User: One arginine stands out on this target: it sits on a helix, in a site otherwise rich in greasy and acidic residues. The target is a polymerase nucleotidyl transferase domain-containing protein from Flavobacterium, and the binder is a nanobody.

Target sequence: MEVNIINEIKTIAERYCDHSFFVFGSYITNGKTYGDIDILIIYKTIDHIEQIRRDFQKINSYEIFHLMFLSYEEEEEIKFIKKVEAVDISGNWQL
Starting nanobody: EVQLVESGGGLVQAGGSLRLSCVASGIINPDNPLAWYRQPPGNERDWVATIYGDITLYADSVKGRFTVSRDNAKNTLYLQMNSLEPEDTATYYCWDNNNFIWGQGTLVTVSS

Computed backbone of the complex, before any changes:
């Protein structure tokens, strides 16, 4: 079950090669996939954000996705990835 | 349509405290990421703090002095600022990461 949800997230990420997708929060710390899944999306432009939201809403599961969007500039300043120990699931992140 | 309105700014002596509020219209999800930024006079806007669910994050310059919090029943984001220093002088803005909306800002002036 957990592997299936990760694969669905990866499928979405593949549509947006200029975005980087990470998972963080209770999914990472507790190993739980039932309920809330926190997704961090790093973007260059905001053009696709609404479509990304719709794509996650189409996933047929009991999990609730909470999406956090940061620009590359915001991530560089905040260092959110490191602070929450987010896990890269897209393979698109270039430090 | 989401709107953010900051308040609580003003003049305060160094070492003092101030609490900023940001009231949001249309935000009802308690997991909506919200943040405080500040723009010192003549400088770029800098990140201060982020609240996302139970996660709170702070810029190094304010850690231990500032506390971000939210009251979801009132759709309000707070920034408690303690041990204020002159370098904290700035216009403070709230930011909604989900809707990409800035507030109008509230000016904080810390005198020595």
């Amino acid at each position: 079950m957990e592997v299936n949800i990760i694969n669905e997230i990866k499928t979405i990420a593949e549509r947006y090669c200029d975005h980087s997708f990470f998972v963080f929060g209770s999914y990472i710390t507790n190993g739980k996939t039932y309920g809330d899944i926190d997704i961090l999306i790093i973007y260059k432009t905001i053009d696709h954000i609404e479509q990304i939201r719709r794509d996650f809403q189409k996933i047929n599961s009991y999990e609730i996705f909470h999406l956090m969007f940061l620009s590359y500039e915001e991530e560089e300043e905040i260092k959110f990835i490191k602070k929450v120990e987010a896990v890269d699931i897209s393979g698109n992140w270039q430090l | 349509e989401v709107q953010l309105v900051e308040s609580g700014g003003g003049l305060v002596q160094a070492g003092g405290s101030l609490r900023l509020s940001c009231v949001a219209s249309g935000i009802i999800n308690p997991d909506n990421p919200l943040a405080w930024y500040r723009q010192p006079p003549g400088n770029e806007r800098d990140w201060v703090a982020t609240i996302y669910g139970d996660i709170t994050l702070y810029a190094d310059s304010v850690k231990g002095r500032f506390t971000v919090s939210r009251d979801n029943a009132k759709n309000t984001l707070y920034l408690q600022m303690n041990s204020l220093e002159p370098e904290d002088t700035a216009t403070y803005y709230c930011w909604d990461n989900n809707n990409f909306i800035w507030g109008q800002g509230t000016l904080v002036t810390v005198s020595s």

What does the nanobody do there?

Advisor: Numbering simply runs along each chain. The arginine is the target's Arg53, and the binder's Asn98, in CDR3, hydrogen-bonds to it through both backbone and side chain. Nearby in CDR3, Phe100 packs on the target's Tyr43, Ile49 and Phe69. In CDR2, Tyr52 reaches the target's Asp38, while Ile55 and Leu57 cover greasy side chains. All of this is computed, not measured: poses and effects alike rest on a structure prediction model's assessment of the interface. Each mutant is compared with the incumbent, the best design so far.

User: Take CDR2 and CDR3 together: threonine in place of Leu57 and tryptophan in place of Phe100. What happens?

Advisor: This pair is predicted to impair binding severely, so the starting design remains the incumbent. Leu57 packs on the target's Phe80 and Lys83, and Phe100 on Tyr43, Ile49 and Phe69. The mutant has no reliable predicted pose, so its new contacts can't be read. Possibly threonine is too small and polar for Leu57's greasy spot, but the two mutations can't be separated.

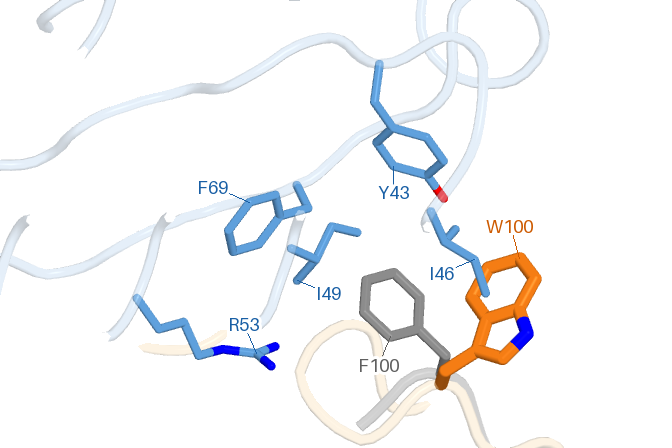
Trp100 (orange) over the old Phe100 (gray), laid onto the earlier design's pose, with the target's Tyr43, Ile49 and Phe69 in blue. Throughout, dashed lines are the polar contacts of just the one model drawn; some don't hold up in repeat predictions, and the text doesn't count them.

User: What about leucine in place of Thr56 and valine in place of Leu57, neighbors in CDR2?

Advisor: That mutant is predicted to be harmless, about level with the incumbent, which stays. Residue 56 has no steady target contact before or after. Val57 still packs on the target's Lys83 but loses Phe80, and the binder's Tyr37 loses its hydrogen bond to Glu74. Valine probably passes because it stays greasy, if smaller.

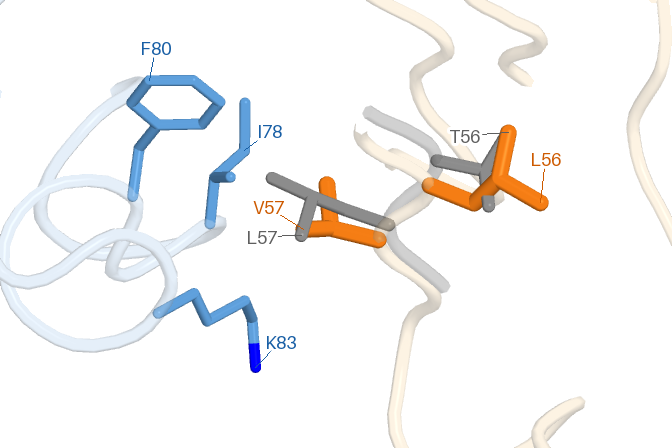
Leucine in place of Thr56 and valine in place of Leu57, near the target's Ile78, Phe80 and Lys83.

User: Next, a triple: asparagine in place of Ile55 in CDR2, with serine in place of both Asn98 and Asn99 in CDR3.

Advisor: The triple is predicted to impair binding, and the incumbent holds. Ile55 packs on the target's Phe24 and Val84; Asn55 has no steady contact. Ser98 keeps the backbone hydrogen bond to Arg53 but not the side-chain one, while residue 99 only grazes Arg53 either way. Tyr52 also loses Asp38, though it gains packing on Phe80. A likely factor is that polar asparagine suits a greasy spot poorly.

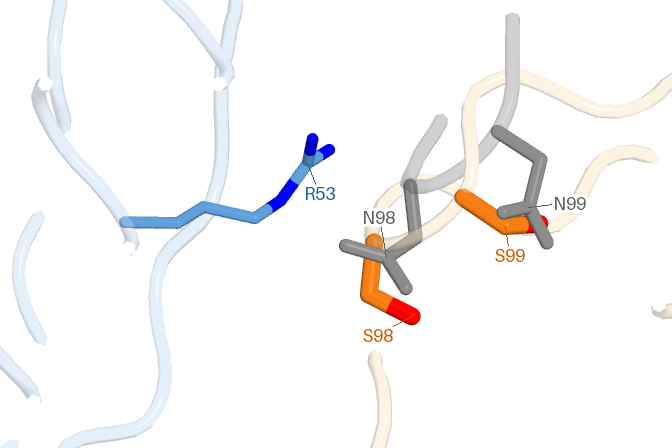
Serine in place of Asn98 and Asn99, beside the target's Arg53.

User: Staying in CDR2, how does leucine in place of Tyr52 fare alongside threonine in place of Ile55?

Advisor: It is predicted to be harmful, so nothing is carried forward. Tyr52 packs on the target's Phe24, Asp38 and Met68, and its side chain hydrogen-bonds to Asp38 and to the backbone of His66. Leu52 packs only on Phe24 and His66. Thr55 keeps just a slight touch on Val84. The probable cost is polar: leucine can't make tyrosine's hydrogen bonds.

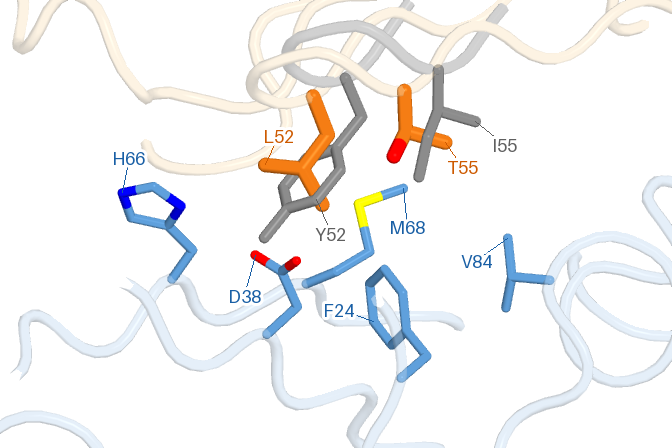
Leucine in place of Tyr52 and threonine in place of Ile55, with the target's Phe24, Asp38, His66, Met68 and Val84.

User: Now valine in place of Tyr58, at the end of CDR2, and glutamate in place of Asn98.

Advisor: Together they are predicted to impair binding, and the incumbent is unchanged. Tyr58's backbone hydrogen bond to the target's Lys83 disappears. Glu98 keeps its backbone hydrogen bond to Arg53, but the old side-chain bond goes and no steady salt bridge replaces it. Opposite charge near Arg53 should be an asset, so the loss at Lys83 may weigh more; this mutant can't settle it.

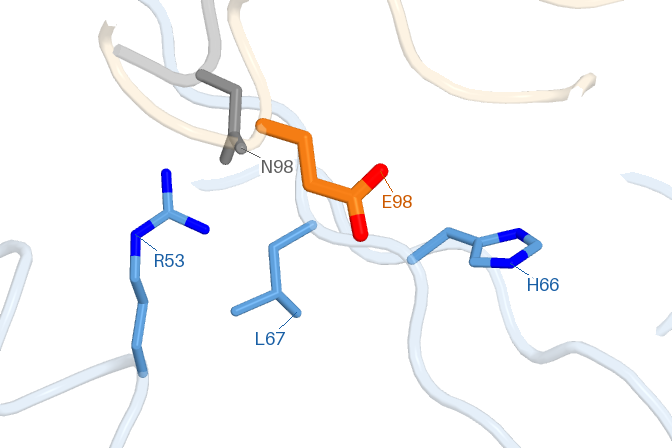
Glutamate in place of Asn98, near the target's Arg53, His66 and Leu67.

User: Suppose three positions become leucine at once: Pro33 in CDR1, Ile55 in CDR2 and Asn97 in CDR3.

Advisor: Predicted binding drops sharply, and the incumbent stays. Pro33 packs on the target's Met68, Ile55 on Phe24 and Val84, and Asn97 on Met68, with a side-chain hydrogen bond to the backbone of Phe69. No trustworthy pose emerges for the mutant. One plausible cost is at 97, where leucine can't form that hydrogen bond.

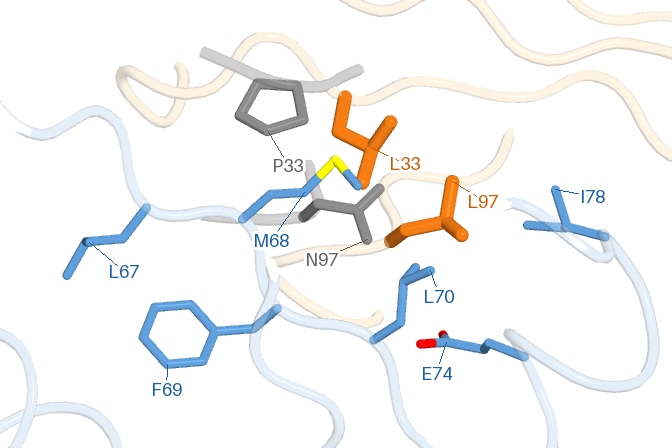
Leucine in place of Pro33 and Asn97, near the target's Met68, Phe69, Leu70 and Glu74.

User: And tryptophan in place of Tyr52, glutamine in place of Leu57 and tyrosine in place of Asn97?

Advisor: This mutant is predicted to be strongly harmful; the incumbent is kept. At stake are Tyr52's contacts with the target's Phe24, Asp38, His66 and Met68, Leu57's packing on Phe80 and Lys83, and Asn97's hold on Met68 and Phe69. The new pose is too uncertain to interpret. Two side chains grow here, so crowding is a reasonable suspicion, no more.

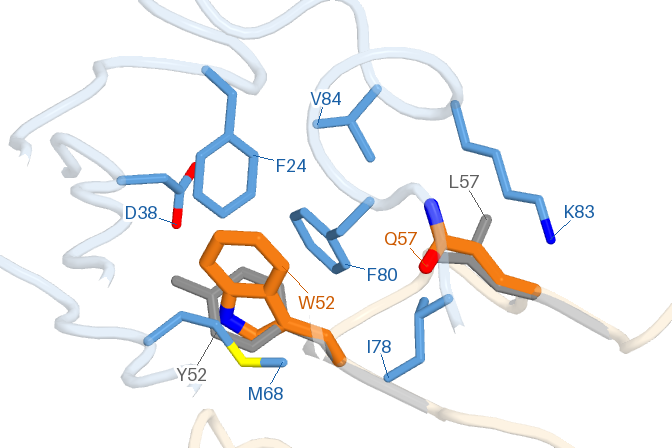
Tryptophan in place of Tyr52 and glutamine in place of Leu57, laid onto the earlier design's pose, with the target's Phe24, Asp38, Met68 and Phe80.

User: Try asparagine in place of Ile55 with glutamate in place of Leu57.

Advisor: The pair is predicted to impair binding greatly, leaving the incumbent in place. It puts polar or charged groups where Ile55 covers the target's Phe24 and Val84 and Leu57 covers Phe80 and Lys83. Lys83 might welcome a glutamate, yet the model finds no dependable pose. Loss of greasy surface is the likelier explanation.

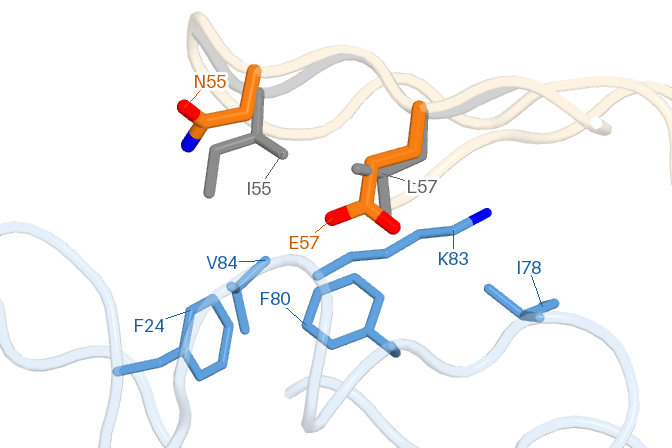
Glutamate in place of Leu57 and asparagine in place of Ile55, laid onto the earlier design's pose, with the target's Phe24, Phe80, Lys83 and Val84.

User: Then tyrosine in place of Asp31 in CDR1, leucine in place of Thr56 in CDR2 and glutamate in place of Asn98 in CDR3.

Advisor: This triple is predicted to improve binding and becomes the new incumbent, so all three mutations carry forward. Residue 31 packs on the target's His66 before and after. Leu56 has no steady contact. Glu98 keeps the backbone hydrogen bond to Arg53 and swaps the side-chain one for a salt bridge. Phe100, however, loses Tyr43 and Phe69, and Tyr37 loses Glu74. Opposite charges at Arg53 may help, but the gain belongs to the set.

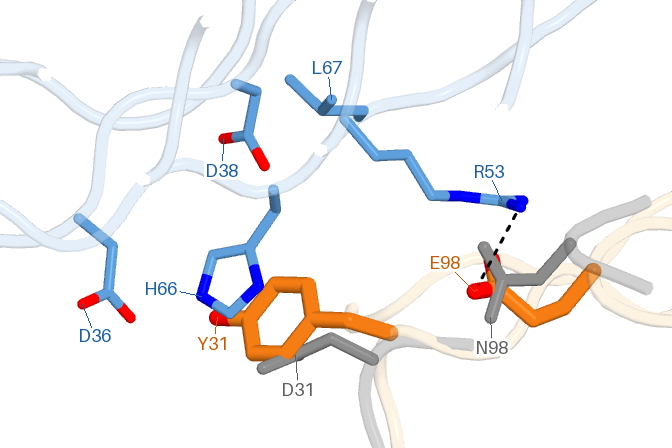
Glutamate in place of Asn98 and tyrosine in place of Asp31, with the target's Asp36, Arg53 and His66.

User: On that new background, consider serine in place of Tyr52 and phenylalanine in place of Leu57.

Advisor: A large loss is predicted, and the incumbent stands. Tyr52 still packs on the target's Phe24, Asp38 and Met68 and hydrogen-bonds to Asp38; Leu57 still covers Phe80 and Lys83. The mutant's own pose is unreliable. Serine has no ring to cover that surface, which probably contributes, though Phe57 may matter too.

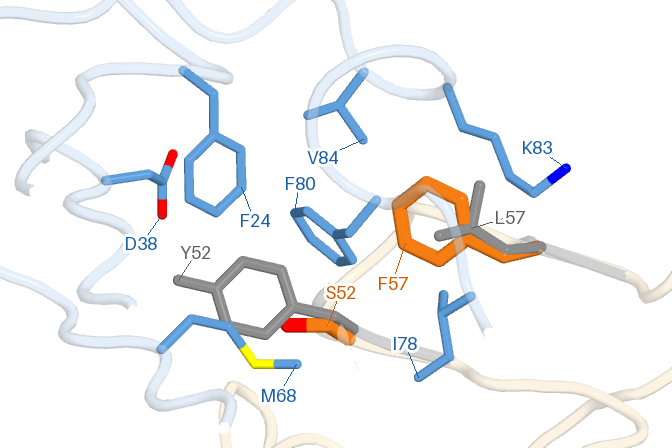
Phenylalanine in place of Leu57 and serine in place of Tyr52, laid onto the earlier design's pose, with the target's Phe24, Asp38, Met68 and Phe80.

User: What follows from leucine in place of Tyr31, methionine in place of Tyr58 and aspartate in place of Glu98?

Advisor: Binding is predicted to be impaired, so these mutations are dropped. Leu31 still packs on the target's His66, and residue 58 only brushes Lys83 in both designs. Asp98 keeps the backbone hydrogen bond to Arg53 but loses the salt bridge. The charge is the same, so aspartate's shorter side chain may be the problem.

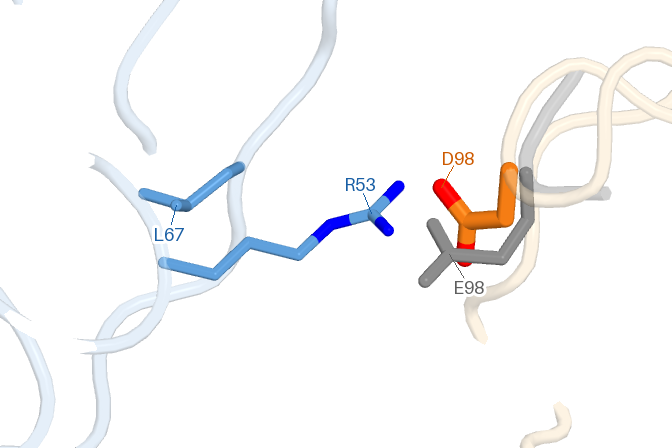
Aspartate in place of Glu98, near the target's Arg53 and Leu67.

User: Let me vary those last two differently: glycine in place of Tyr58 and glutamine in place of Glu98.

Advisor: Also predicted to be harmful; the incumbent remains. Gln98 is close to glutamate in size but uncharged, and again only the backbone hydrogen bond to the target's Arg53 survives. Phe100 regains packing on Tyr43, without rescuing the mutant. Losing the charge is a fair suspect, though Gly58 also strips away a whole side chain.

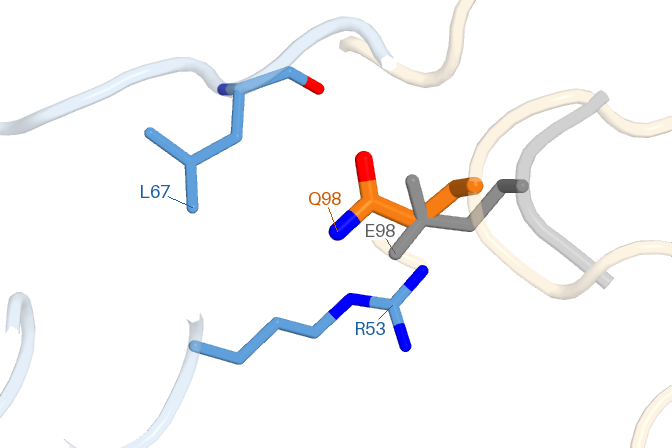
Glutamine in place of Glu98, near the target's Arg53 and Leu67.

User: How about isoleucine in place of Pro33, phenylalanine in place of Tyr52 and tryptophan in place of Tyr58?

Advisor: The model expects severe harm, and the incumbent keeps its place. Much of the packing survives: Ile33 stays on the target's Met68, and Phe52 covers Phe24, Asp38, His66 and Met68. Trp58 merely skims Lys83, as Tyr58 does. What goes is Tyr52's hydrogen bond to Asp38, since phenylalanine lacks the hydroxyl. That may hurt, but the contacts don't fully explain so large a drop.

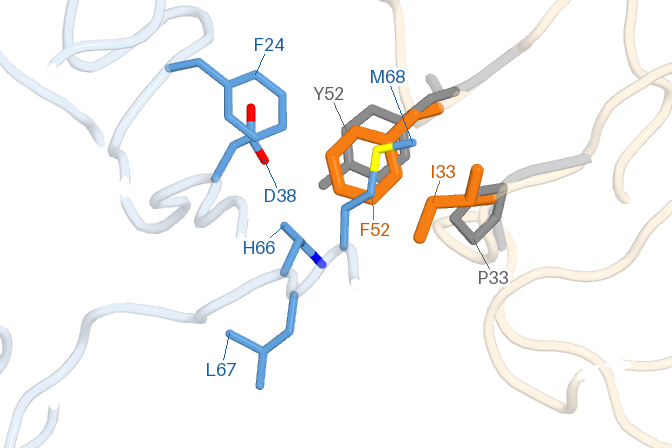
Phenylalanine in place of Tyr52 and isoleucine in place of Pro33, with the target's Phe24, Asp38, His66 and Met68.

User: And methionine in place of Leu34 in CDR1, valine in place of Leu57 and proline in place of Glu98?

Advisor: This one is predicted to be harmless, neither better nor worse in any clear way, and the incumbent stays. Residue 34 has no steady target contact. Val57 trades Phe80 for Ile78 and keeps Lys83. Pro98 loses the salt bridge to Arg53 but not the backbone hydrogen bond. Elsewhere, Tyr37 regains Glu74 while Trp47 loses its backbone hydrogen bond to Glu77. Gains and losses may simply offset. The salt bridge alone, then, doesn't decide the outcome.

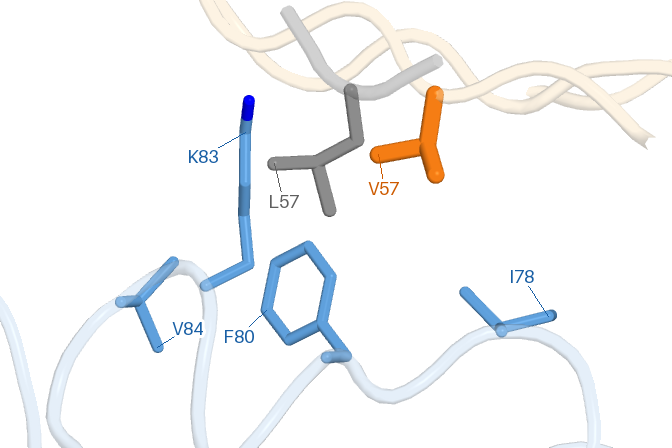
Valine in place of Leu57, near the target's Ile78, Phe80, Lys83 and Val84.

User: Return to CDR2, with leucine in place of Tyr52 and aspartate in place of Leu57.

Advisor: Predicted binding falls steeply, and the incumbent is retained. The mutations remove Tyr52's hydrogen bond to the target's Asp38 and Leu57's greasy cover over Phe80 and Lys83. With no firm pose, the replacements can't be traced. A charged aspartate probably sits badly against Phe80.

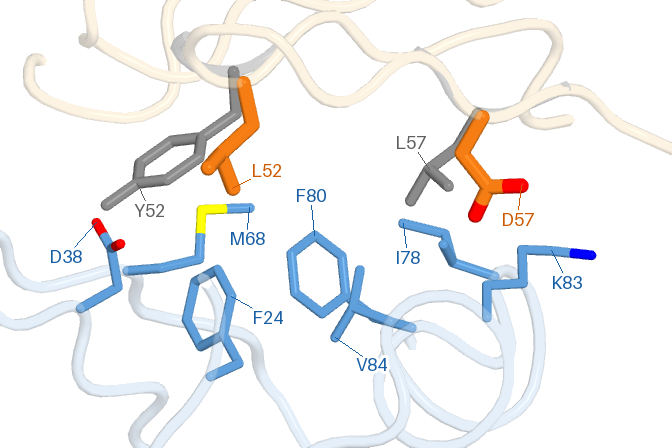
Leucine in place of Tyr52 and aspartate in place of Leu57, laid onto the earlier design's pose, with the target's Phe24, Asp38, Phe80 and Lys83.

User: What if aspartate takes the place of Tyr31 while glutamate takes the place of Asn97?

Advisor: The mutant is predicted to impair binding, so Tyr31 and Asn97 stay. Asp31 does engage the target's His66, by packing and a hydrogen bond. Glu97 packs on Met68 but lies close to Glu74. Repulsion between those two negative charges is a likely cost, though the change at 31 may share the blame.

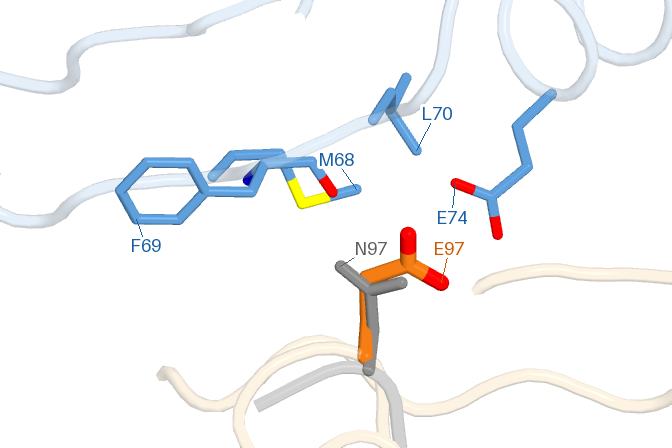
Glutamate in place of Asn97, near the target's Met68, Phe69, Leu70 and Glu74.

User: Next, glutamate in place of Pro30 in CDR1 and lysine in place of Gly53 in CDR2.

Advisor: The two are predicted to improve binding, and this mutant becomes the incumbent, carrying both forward. Neither original residue has a steady target contact, and Glu30 makes none. Lys53 forms a salt bridge with the target's Asp38, while Tyr52 gives up Met68. Pairing lysine with an acidic residue plausibly helps, though no mutant tests it without Glu30.

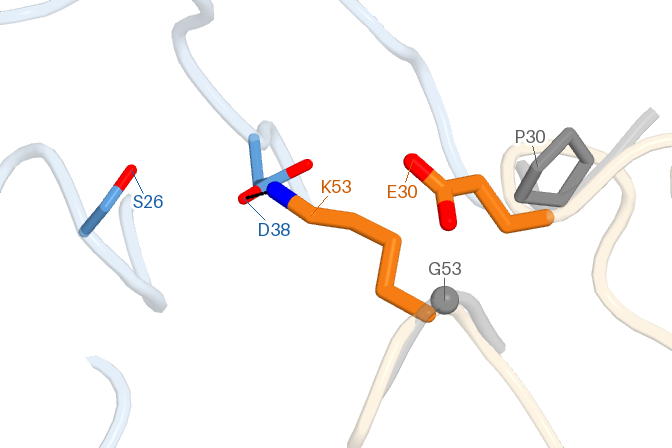
Lysine in place of Gly53 and glutamate in place of Pro30, near the target's Ser26 and Asp38.

User: From there, isoleucine in place of Lys53 and proline in place of Ile55?

Advisor: That is predicted to be very harmful, and the incumbent stays. Ile53 has no steady contact, so the salt bridge to the target's Asp38 is gone. Pro55 packs on Phe80 and Val84 but leaves Phe24. An uncharged side chain can't replace lysine's pairing with Asp38, a probable part of the loss; Pro55 clouds the verdict.

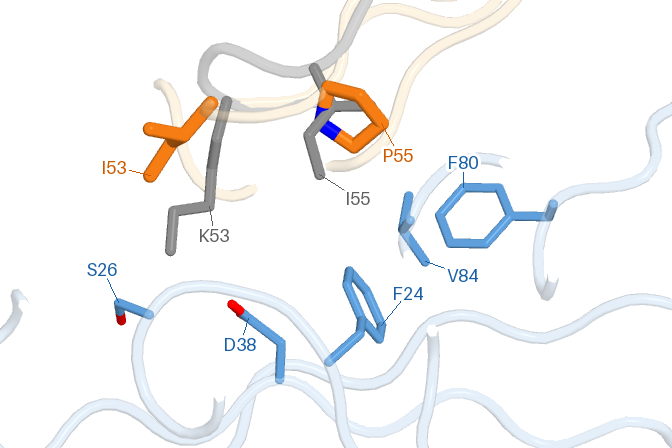
Proline in place of Ile55 and isoleucine in place of Lys53, with the target's Phe24, Asp38, Phe80 and Val84.

User: So which design comes out on top?

Advisor: The last incumbent does, with Glu30, Tyr31, Lys53, Leu56 and Glu98. It is predicted to bind far better than the start, with moderate confidence in its interface. Tyr31 now hydrogen-bonds to the target's Asp36, but Glu98 shows only its backbone hydrogen bond to Arg53, not a steady salt bridge.

Final nanobody: EVQLVESGGGLVQAGGSLRLSCVASGIINEYNPLAWYRQPPGNERDWVATIYKDILLYADSVKGRFTVSRDNAKNTLYLQMNSLEPEDTATYYCWDNENFIWGQGTLVTVSS

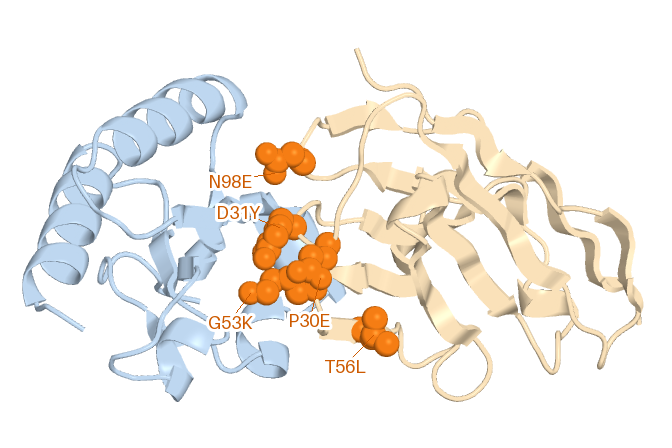
The whole final complex, target pale blue and nanobody pale orange, with side chains that differ from the start as orange spheres.

User: What does this target want from a binder, then?

Advisor: The predictions favor a greasy CDR2 edge flanked by well-placed polar groups. At 57, keep leucine or valine against the target's Phe80 and Lys83; every mutant with a polar, acidic or aromatic residue there fares far worse, always alongside other mutations. At 55, keep isoleucine for Phe24 and Val84, since no replacement tried there belongs to a successful mutant.

At 52, tyrosine offers both a ring for Phe24 and a hydroxyl for Asp38, and none of its replacements does well. Lysine at 53 adds a charge partner for Asp38, a promising but unisolated gain.

In CDR3, asparagine at 97 is the safe choice: avoid adding a negative charge near Glu74. Phenylalanine at 100 fills a greasy site, and the one mutant with tryptophan there does badly. At 98, glutamate suits Arg53 in principle, but its record is mixed and proline is tolerated in one combination, so the backbone hydrogen bond may matter as much as the side chain.

In CDR1, proline at 33 and tyrosine at 31 are favored, though each was only tested in company. Whether any of these designs really binds remains unknown.